# Tuning an antibody interface against a DUF551 domain-containing protein

The binding site on this DUF551 domain-containing protein poses a mixed chemical problem. Acidic and basic side chains lie close to hydrophobic ones, and a loop offers backbone groups for hydrogen bonding. An antibody must fit these surfaces together while paying for every polar group it takes out of water.

Target sequence: MSQWIKCSEQMPDENAEQEVLACFKGGDISTLYYFEGRWDDAYGVVPIRQDVTHWMPLPDPPQE

Starting antibody Fv: VH: EVQLVESGGGVVQPGRSLRLSCAASGFTIIPPNMHWVRQAPGRGLEWVAVIIPRGGGTHYVDSVKGRFTISRDNSKNTLYLQMNSLRAEDTAVYFCASSGVSDDYIKQYWGQGTLVTVSS VL: DIQMTQSPSSLSASVGDRVTITCRASQSISELLNWYQQKPGKAPNLLIFAADILASGVPSRFSGSGSGTEFTLTISSLQPEDFAAYYCLQSFNRQITFGQGTRLEIK

Residues are numbered sequentially along each chain, with VH and VL marking the antibody's heavy and light variable domains. Each mutant is compared with the parent sequence, meaning the best design up to that point. All structures and binding effects here are predicted by computation, not measured in a laboratory.

## 1. VL S91N/R94H

Both substitutions fall in CDR-L3. VL Ser91 hydrogen-bonds to target Asp41, while VL Arg94 forms a salt bridge with target Glu19 and a backbone hydrogen bond to target Tyr43.

The predicted effect is negative, and the parent sequence stays. The mutant cannot be placed reliably on the target. Asparagine may crowd its site, and histidine is a shorter, mostly neutral replacement for arginine, but their effects cannot be separated.

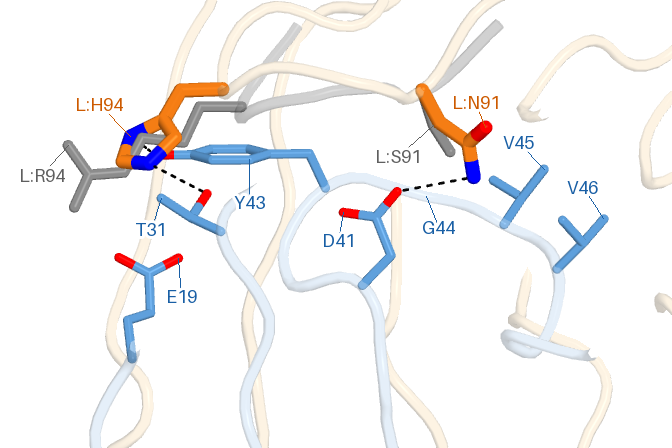
VL S91N/R94H near target Glu19, Asp41 and Tyr43, with old side chains in gray, new ones in orange and target residues in blue. Here and below, any dashes link polar atoms that lie close in one sampled model; a bond that most other predictions lack is treated as absent in the text.

## 2. VL E31Q/L33F

In CDR-L1, VL Glu31 rests against target Gln50, and VL Leu33 only grazes target Val46.

The modelled interaction gets stronger, so both substitutions carry forward. Each new residue keeps its predecessor's contact, while neighboring VL Leu32 trades target Val46 for Phe24. Removing a negative charge near an acidic target could help, as could reshaping the loop, but neither substitution can be credited alone.

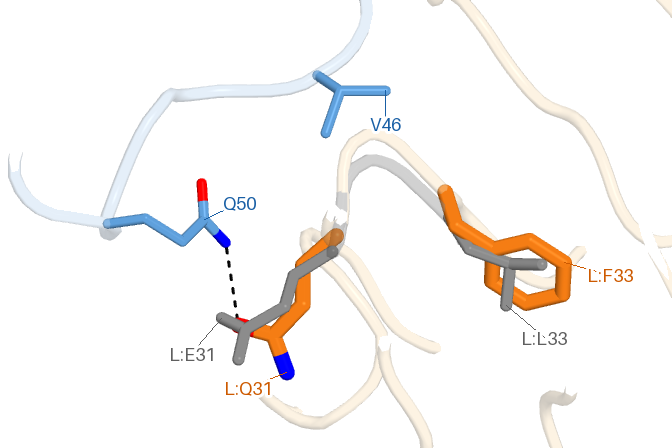
VL E31Q/L33F beside target Val46 and Gln50.

## 3. VL S91D

Aspartate replaces VL Ser91, which packs against and hydrogen-bonds to target Asp41.

This is computed to be strongly unfavorable and is discarded. No dependable binding geometry emerges. Repulsion is the likely cause, since a carboxylate now replaces a hydrogen-bond donor next to another carboxylate.

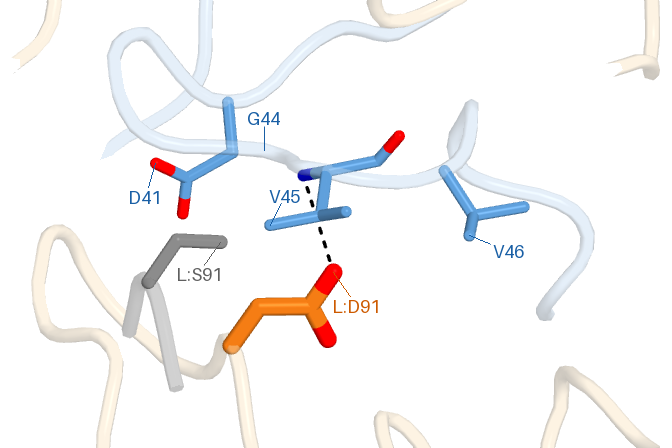
VL S91D with target Asp41 and Gly44 through Val46.

## 4. VL R94F

An aromatic ring replaces VL Arg94, the salt-bridge partner of target Glu19.

The substitution is predicted to diminish binding and is dropped. Phenylalanine keeps the backbone hydrogen bond to target Tyr43 and lies against target Glu19, Thr31, Ala42 and Tyr43. The extra packing apparently cannot repay the lost charge pairing.

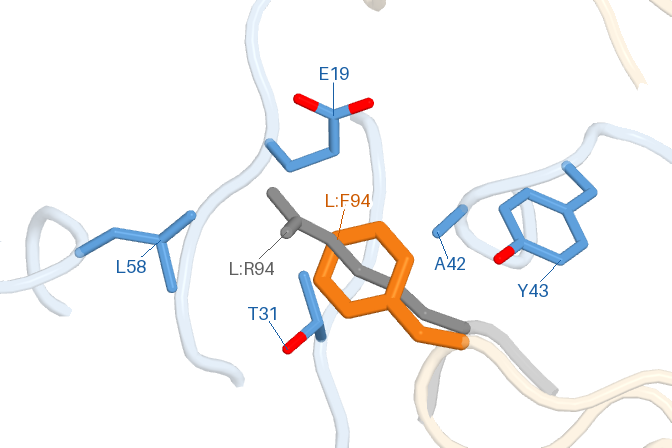
VL R94F among target Glu19, Thr31, Ala42 and Tyr43.

## 5. VL I96E

VL Ile96 in CDR-L3 is one of several antibody residues surrounding the ring of target Tyr43. Here it becomes glutamate.

The modelled interaction gets much weaker, leaving the parent sequence in place. The mutant's position on the target is uncertain. Glutamate probably removes hydrophobic contact while forcing a charge into a largely nonpolar pocket.

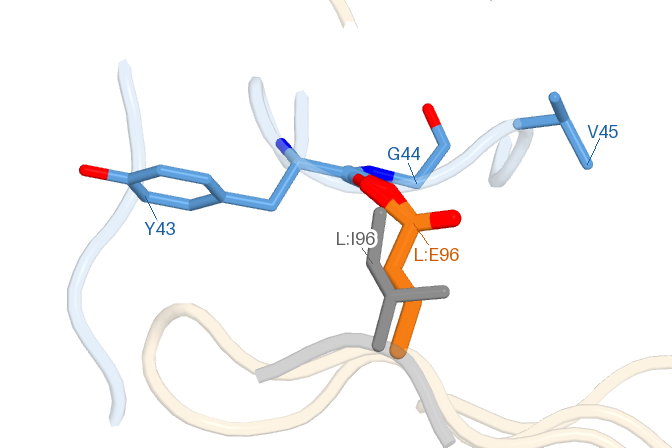
VL I96E next to target Tyr43, Gly44 and Val45.

## 6. VL R94I

VL Arg94, which contacts target Glu19 and Tyr43, now gives way to a branched aliphatic residue.

The predicted effect is negative, so arginine stays. Isoleucine retains only the backbone hydrogen bond to target Tyr43. Phenylalanine and isoleucine both keep that bond and both lose the salt bridge, which suggests that the positive charge matters here.

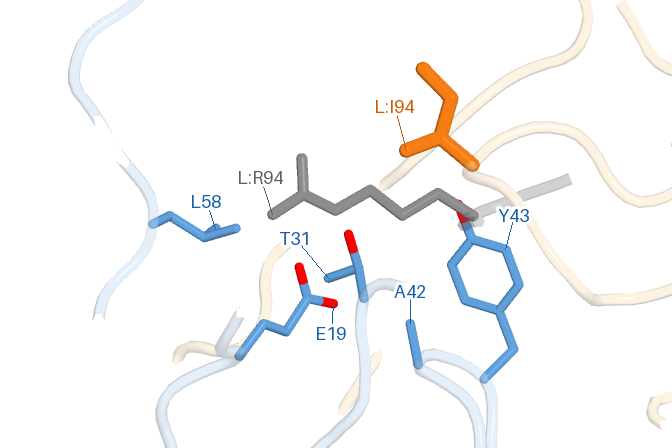
VL R94I with target Glu19, Ala42 and Tyr43.

## 7. VH I52K

Lysine replaces VH Ile52, a CDR-H2 residue that leans on target Tyr43.

The change is predicted to boost binding and joins the parent sequence. Lysine forms a salt bridge with target Glu19, hydrogen-bonds to the backbone of target Ala42, and packs along target Glu17 and Tyr33. Nearby, VH Pro53 gains contact with target Phe35. Lysine probably suits this border because its hydrocarbon stem can pack while its amine reaches oxygen atoms.

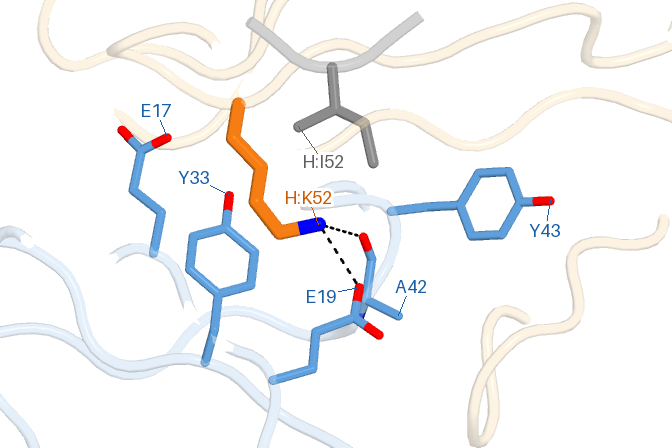
VH I52K among target Glu17, Glu19, Tyr33, Ala42 and Tyr43.

## 8. VH G55K

Further along CDR-H2, VH Gly55 makes only marginal contact with target Glu17.

Lysine here is computed to be favorable and is kept. It packs against target Ala16 and Glu17, hydrogen-bonds to the backbone of target Asn15, and bonds to Glu17 through its own backbone. Adjacent VH Arg54 gains a salt bridge with that glutamate. Added contact and more positive charge near an acidic loop plausibly explain the gain.

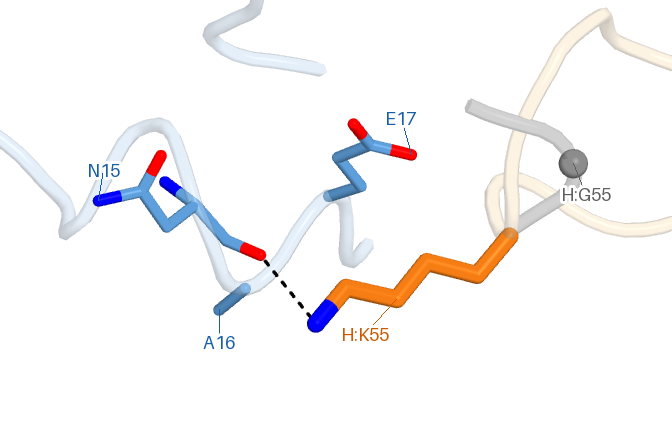
VH G55K alongside target Asn15, Ala16 and Glu17.

## 9. VH S99T

VH Ser99 in CDR-H3 hydrogen-bonds to the backbone of target Gly44. Threonine adds a methyl group.

Predicted binding is essentially unchanged, and serine is retained. Threonine makes the same hydrogen bond, with contacts both gained and lost elsewhere. The site seems to tolerate the methyl without rewarding it.

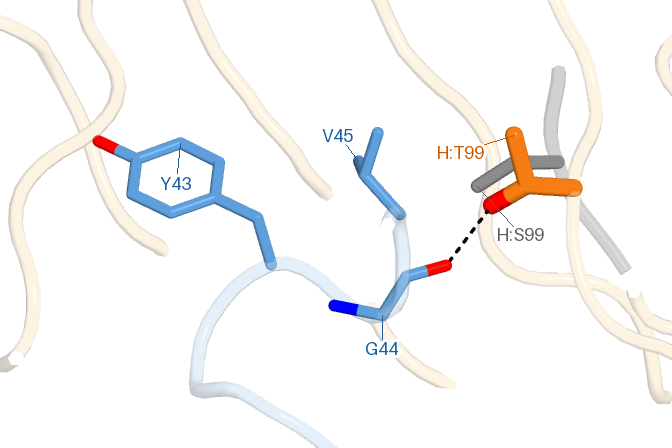
VH S99T beside target Tyr43, Gly44 and Val45.

## 10. VL S91A

Alanine removes the hydroxyl through which VL Ser91 bonds to target Asp41.

The computed effect is neutral, so the parent sequence stands. Alanine merely brushes target Asp41, Val45 and Val46, and the hydrogen bond appears dispensable. Read with the aspartate and asparagine-containing mutants, this suggests that being small and uncharged counts for more.

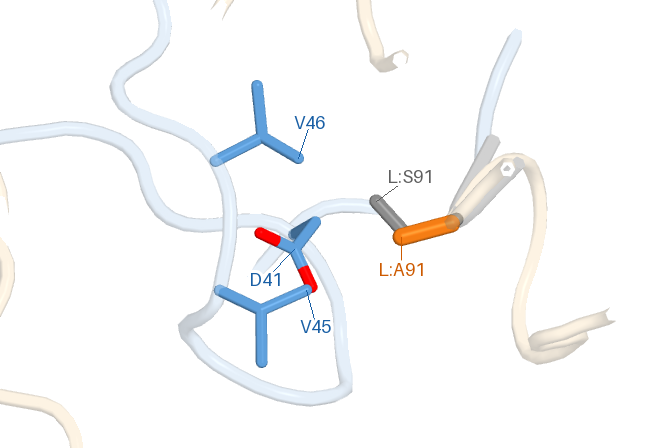
VL S91A near target Asp41, Val45 and Val46.

## 11. VL L32V

VL Leu32 in CDR-L1, which sits against target Ile48, is shortened to valine.

The modelled interaction gets weaker, and leucine stays. Valine still touches target Ile48 and adds Val46, so the local contacts do not explain the decline. Losses elsewhere, including VH Trp47 against target Val45 and VH His59 against target Ala42, may reflect a shifted fit.

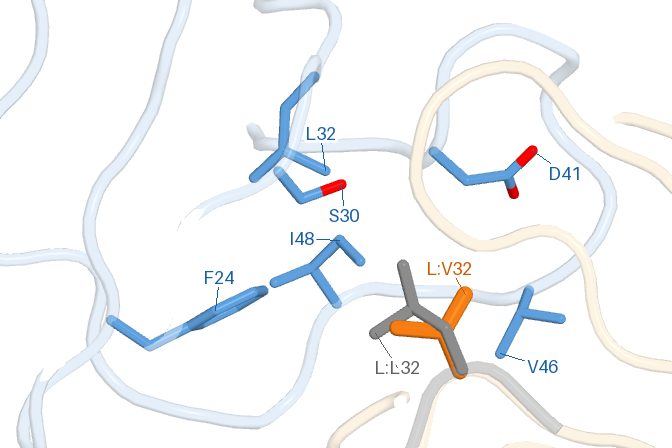
VL L32V with target Phe24, Val46 and Ile48.

## 12. VH K52L

In the current parent's model, VH Lys52 packs against target Tyr33 and hydrogen-bonds to the backbones of target Asp41 and Ala42.

Leucine is predicted to diminish binding sharply and is not adopted. It settles against target Tyr43, as the original isoleucine did, and cannot make the amine's hydrogen bonds. VH Lys55 also loses contacts with target Asn15 and Glu17. Both aliphatic residues trail lysine, pointing to a need for reach and a charged donor.

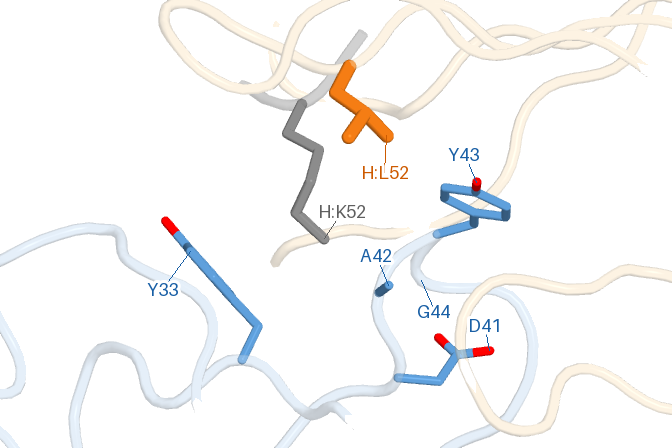
VH K52L among target Tyr33, Asp41, Ala42 and Tyr43.

## 13. VL L32W/L89V

VL Leu32, against target Ile48, grows to tryptophan. VL Leu89 in CDR-L3, now scarcely touching target Val45, shrinks to valine.

The pair is computed to be highly unfavorable and is set aside. The prediction settles on no trustworthy arrangement of the complex. Tryptophan may be too bulky, or valine may leave a cavity, and this mutant cannot distinguish the two.

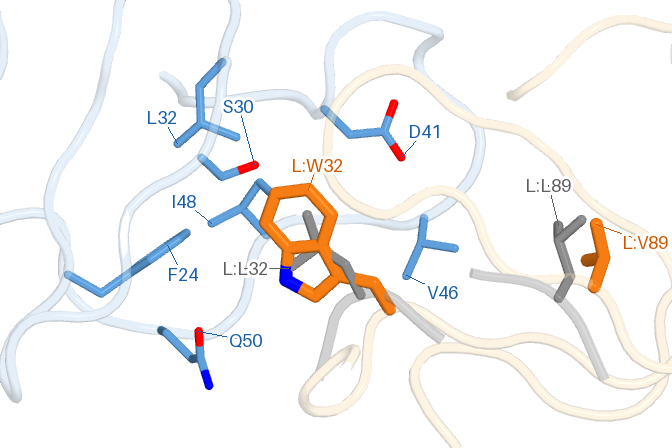
VL L32W/L89V with target Phe24, Val46, Ile48 and Gln50.

## 14. VH S99Y

Tyrosine replaces VH Ser99, the hydrogen-bond partner of the target Gly44 backbone.

The predicted effect is negative, so serine remains. Tyrosine packs against target Val45 but gives up the bond to Gly44. New hydrogen bonds form to target Tyr43, while VH Lys52 loses contact with target Tyr33. Since threonine is tolerated, the position probably prefers a hydroxyl on a short side chain.

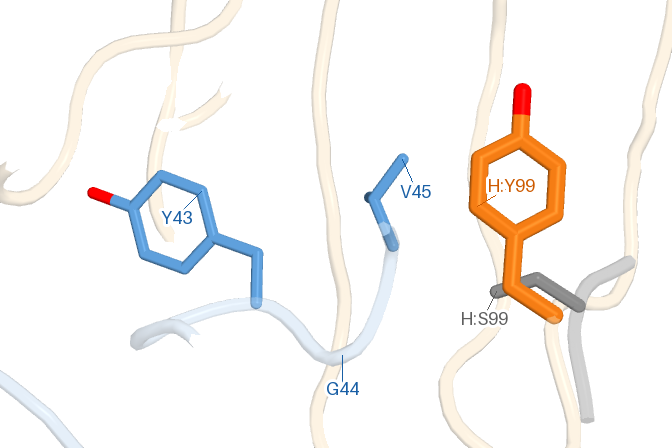
VH S99Y next to target Tyr43, Gly44 and Val45.

## 15. VH Y105N

VH Tyr105 in CDR-H3, which only skims target Pro47, becomes asparagine.

The modelled interaction is about as strong as before, and tyrosine is kept. Asparagine makes equally little contact with the proline, suggesting that the ring contributes little in this parent sequence.

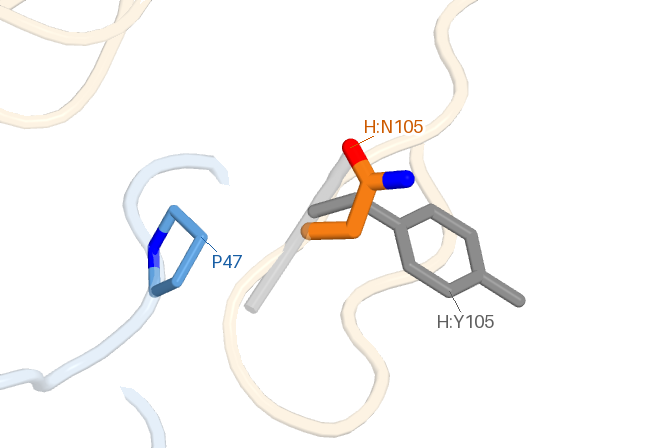
VH Y105N near target Pro47.

## 16. VL I53D

Aspartate replaces VL Ile53, a CDR-L2 residue lying against target Arg49.

The predicted effect is positive, and the substitution is adopted. Aspartate forms a salt bridge with the arginine. Elsewhere, VH Pro31 meets target Phe35 and VH Tyr105 meets target Arg38, while VH Val101 loses its contacts with target Gly44 and Pro47. Unlike the acids tried at VL 91 and 96, this one has a positive partner, which probably explains the benefit.

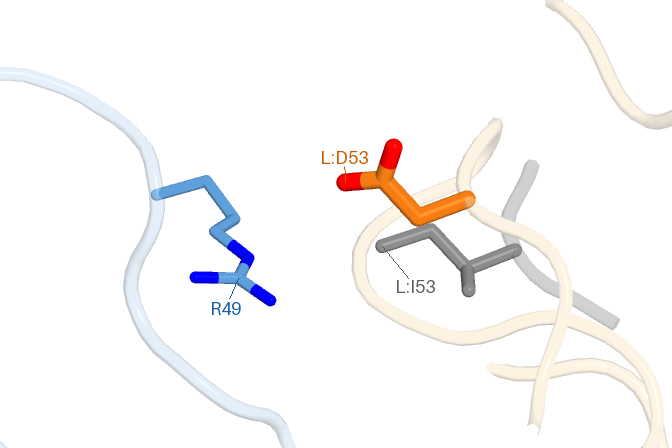
VL I53D beside target Arg49.

## The resulting design

The best design overall combines VH I52K/G55K with VL E31Q/L33F/I53D. It is predicted to bind far better than the starting antibody, and its interface is modelled with confidence.

Final sequence: VH: EVQLVESGGGVVQPGRSLRLSCAASGFTIIPPNMHWVRQAPGRGLEWVAVIKPRKGGTHYVDSVKGRFTISRDNSKNTLYLQMNSLRAEDTAVYFCASSGVSDDYIKQYWGQGTLVTVSS VL: DIQMTQSPSSLSASVGDRVTITCRASQSISQLFNWYQQKPGKAPNLLIFAADDLASGVPSRFSGSGSGTEFTLTISSLQPEDFAAYYCLQSFNRQITFGQGTRLEIK

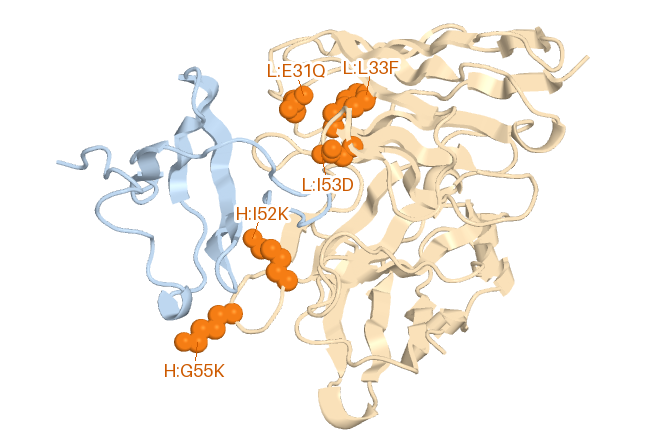
The whole final complex, with the target in pale blue, the antibody in pale orange and side chains that differ from the start as orange spheres.

## What this target wants from a binder

The predictions favor matching charge locally. Target Glu17 and Glu19 suit long, basic side chains at VH 52, VH 55 and VL 94, while target Arg49 suits an acid at VL 53.

Between these regions, the models favor hydrophobic packing. VH Trp47, VH Val50 and VL Ile96 surround target Tyr43, and VL Leu32 fits against target Phe24 and Ile48. VL Gln31 and Phe33 are supported only as a pair.

Small residues are favored along the target's Asp41 to Val46 loop: serine or alanine at VL 91, and serine or threonine at VH 99 to bond with the target Gly44 backbone.

The predictions argue against acids at VL 91 or 96, hydrophobic replacements at VH 52 or VL 94, a bulky ring at VH 99, shortening VL Leu32, and the VL L32W/L89V combination.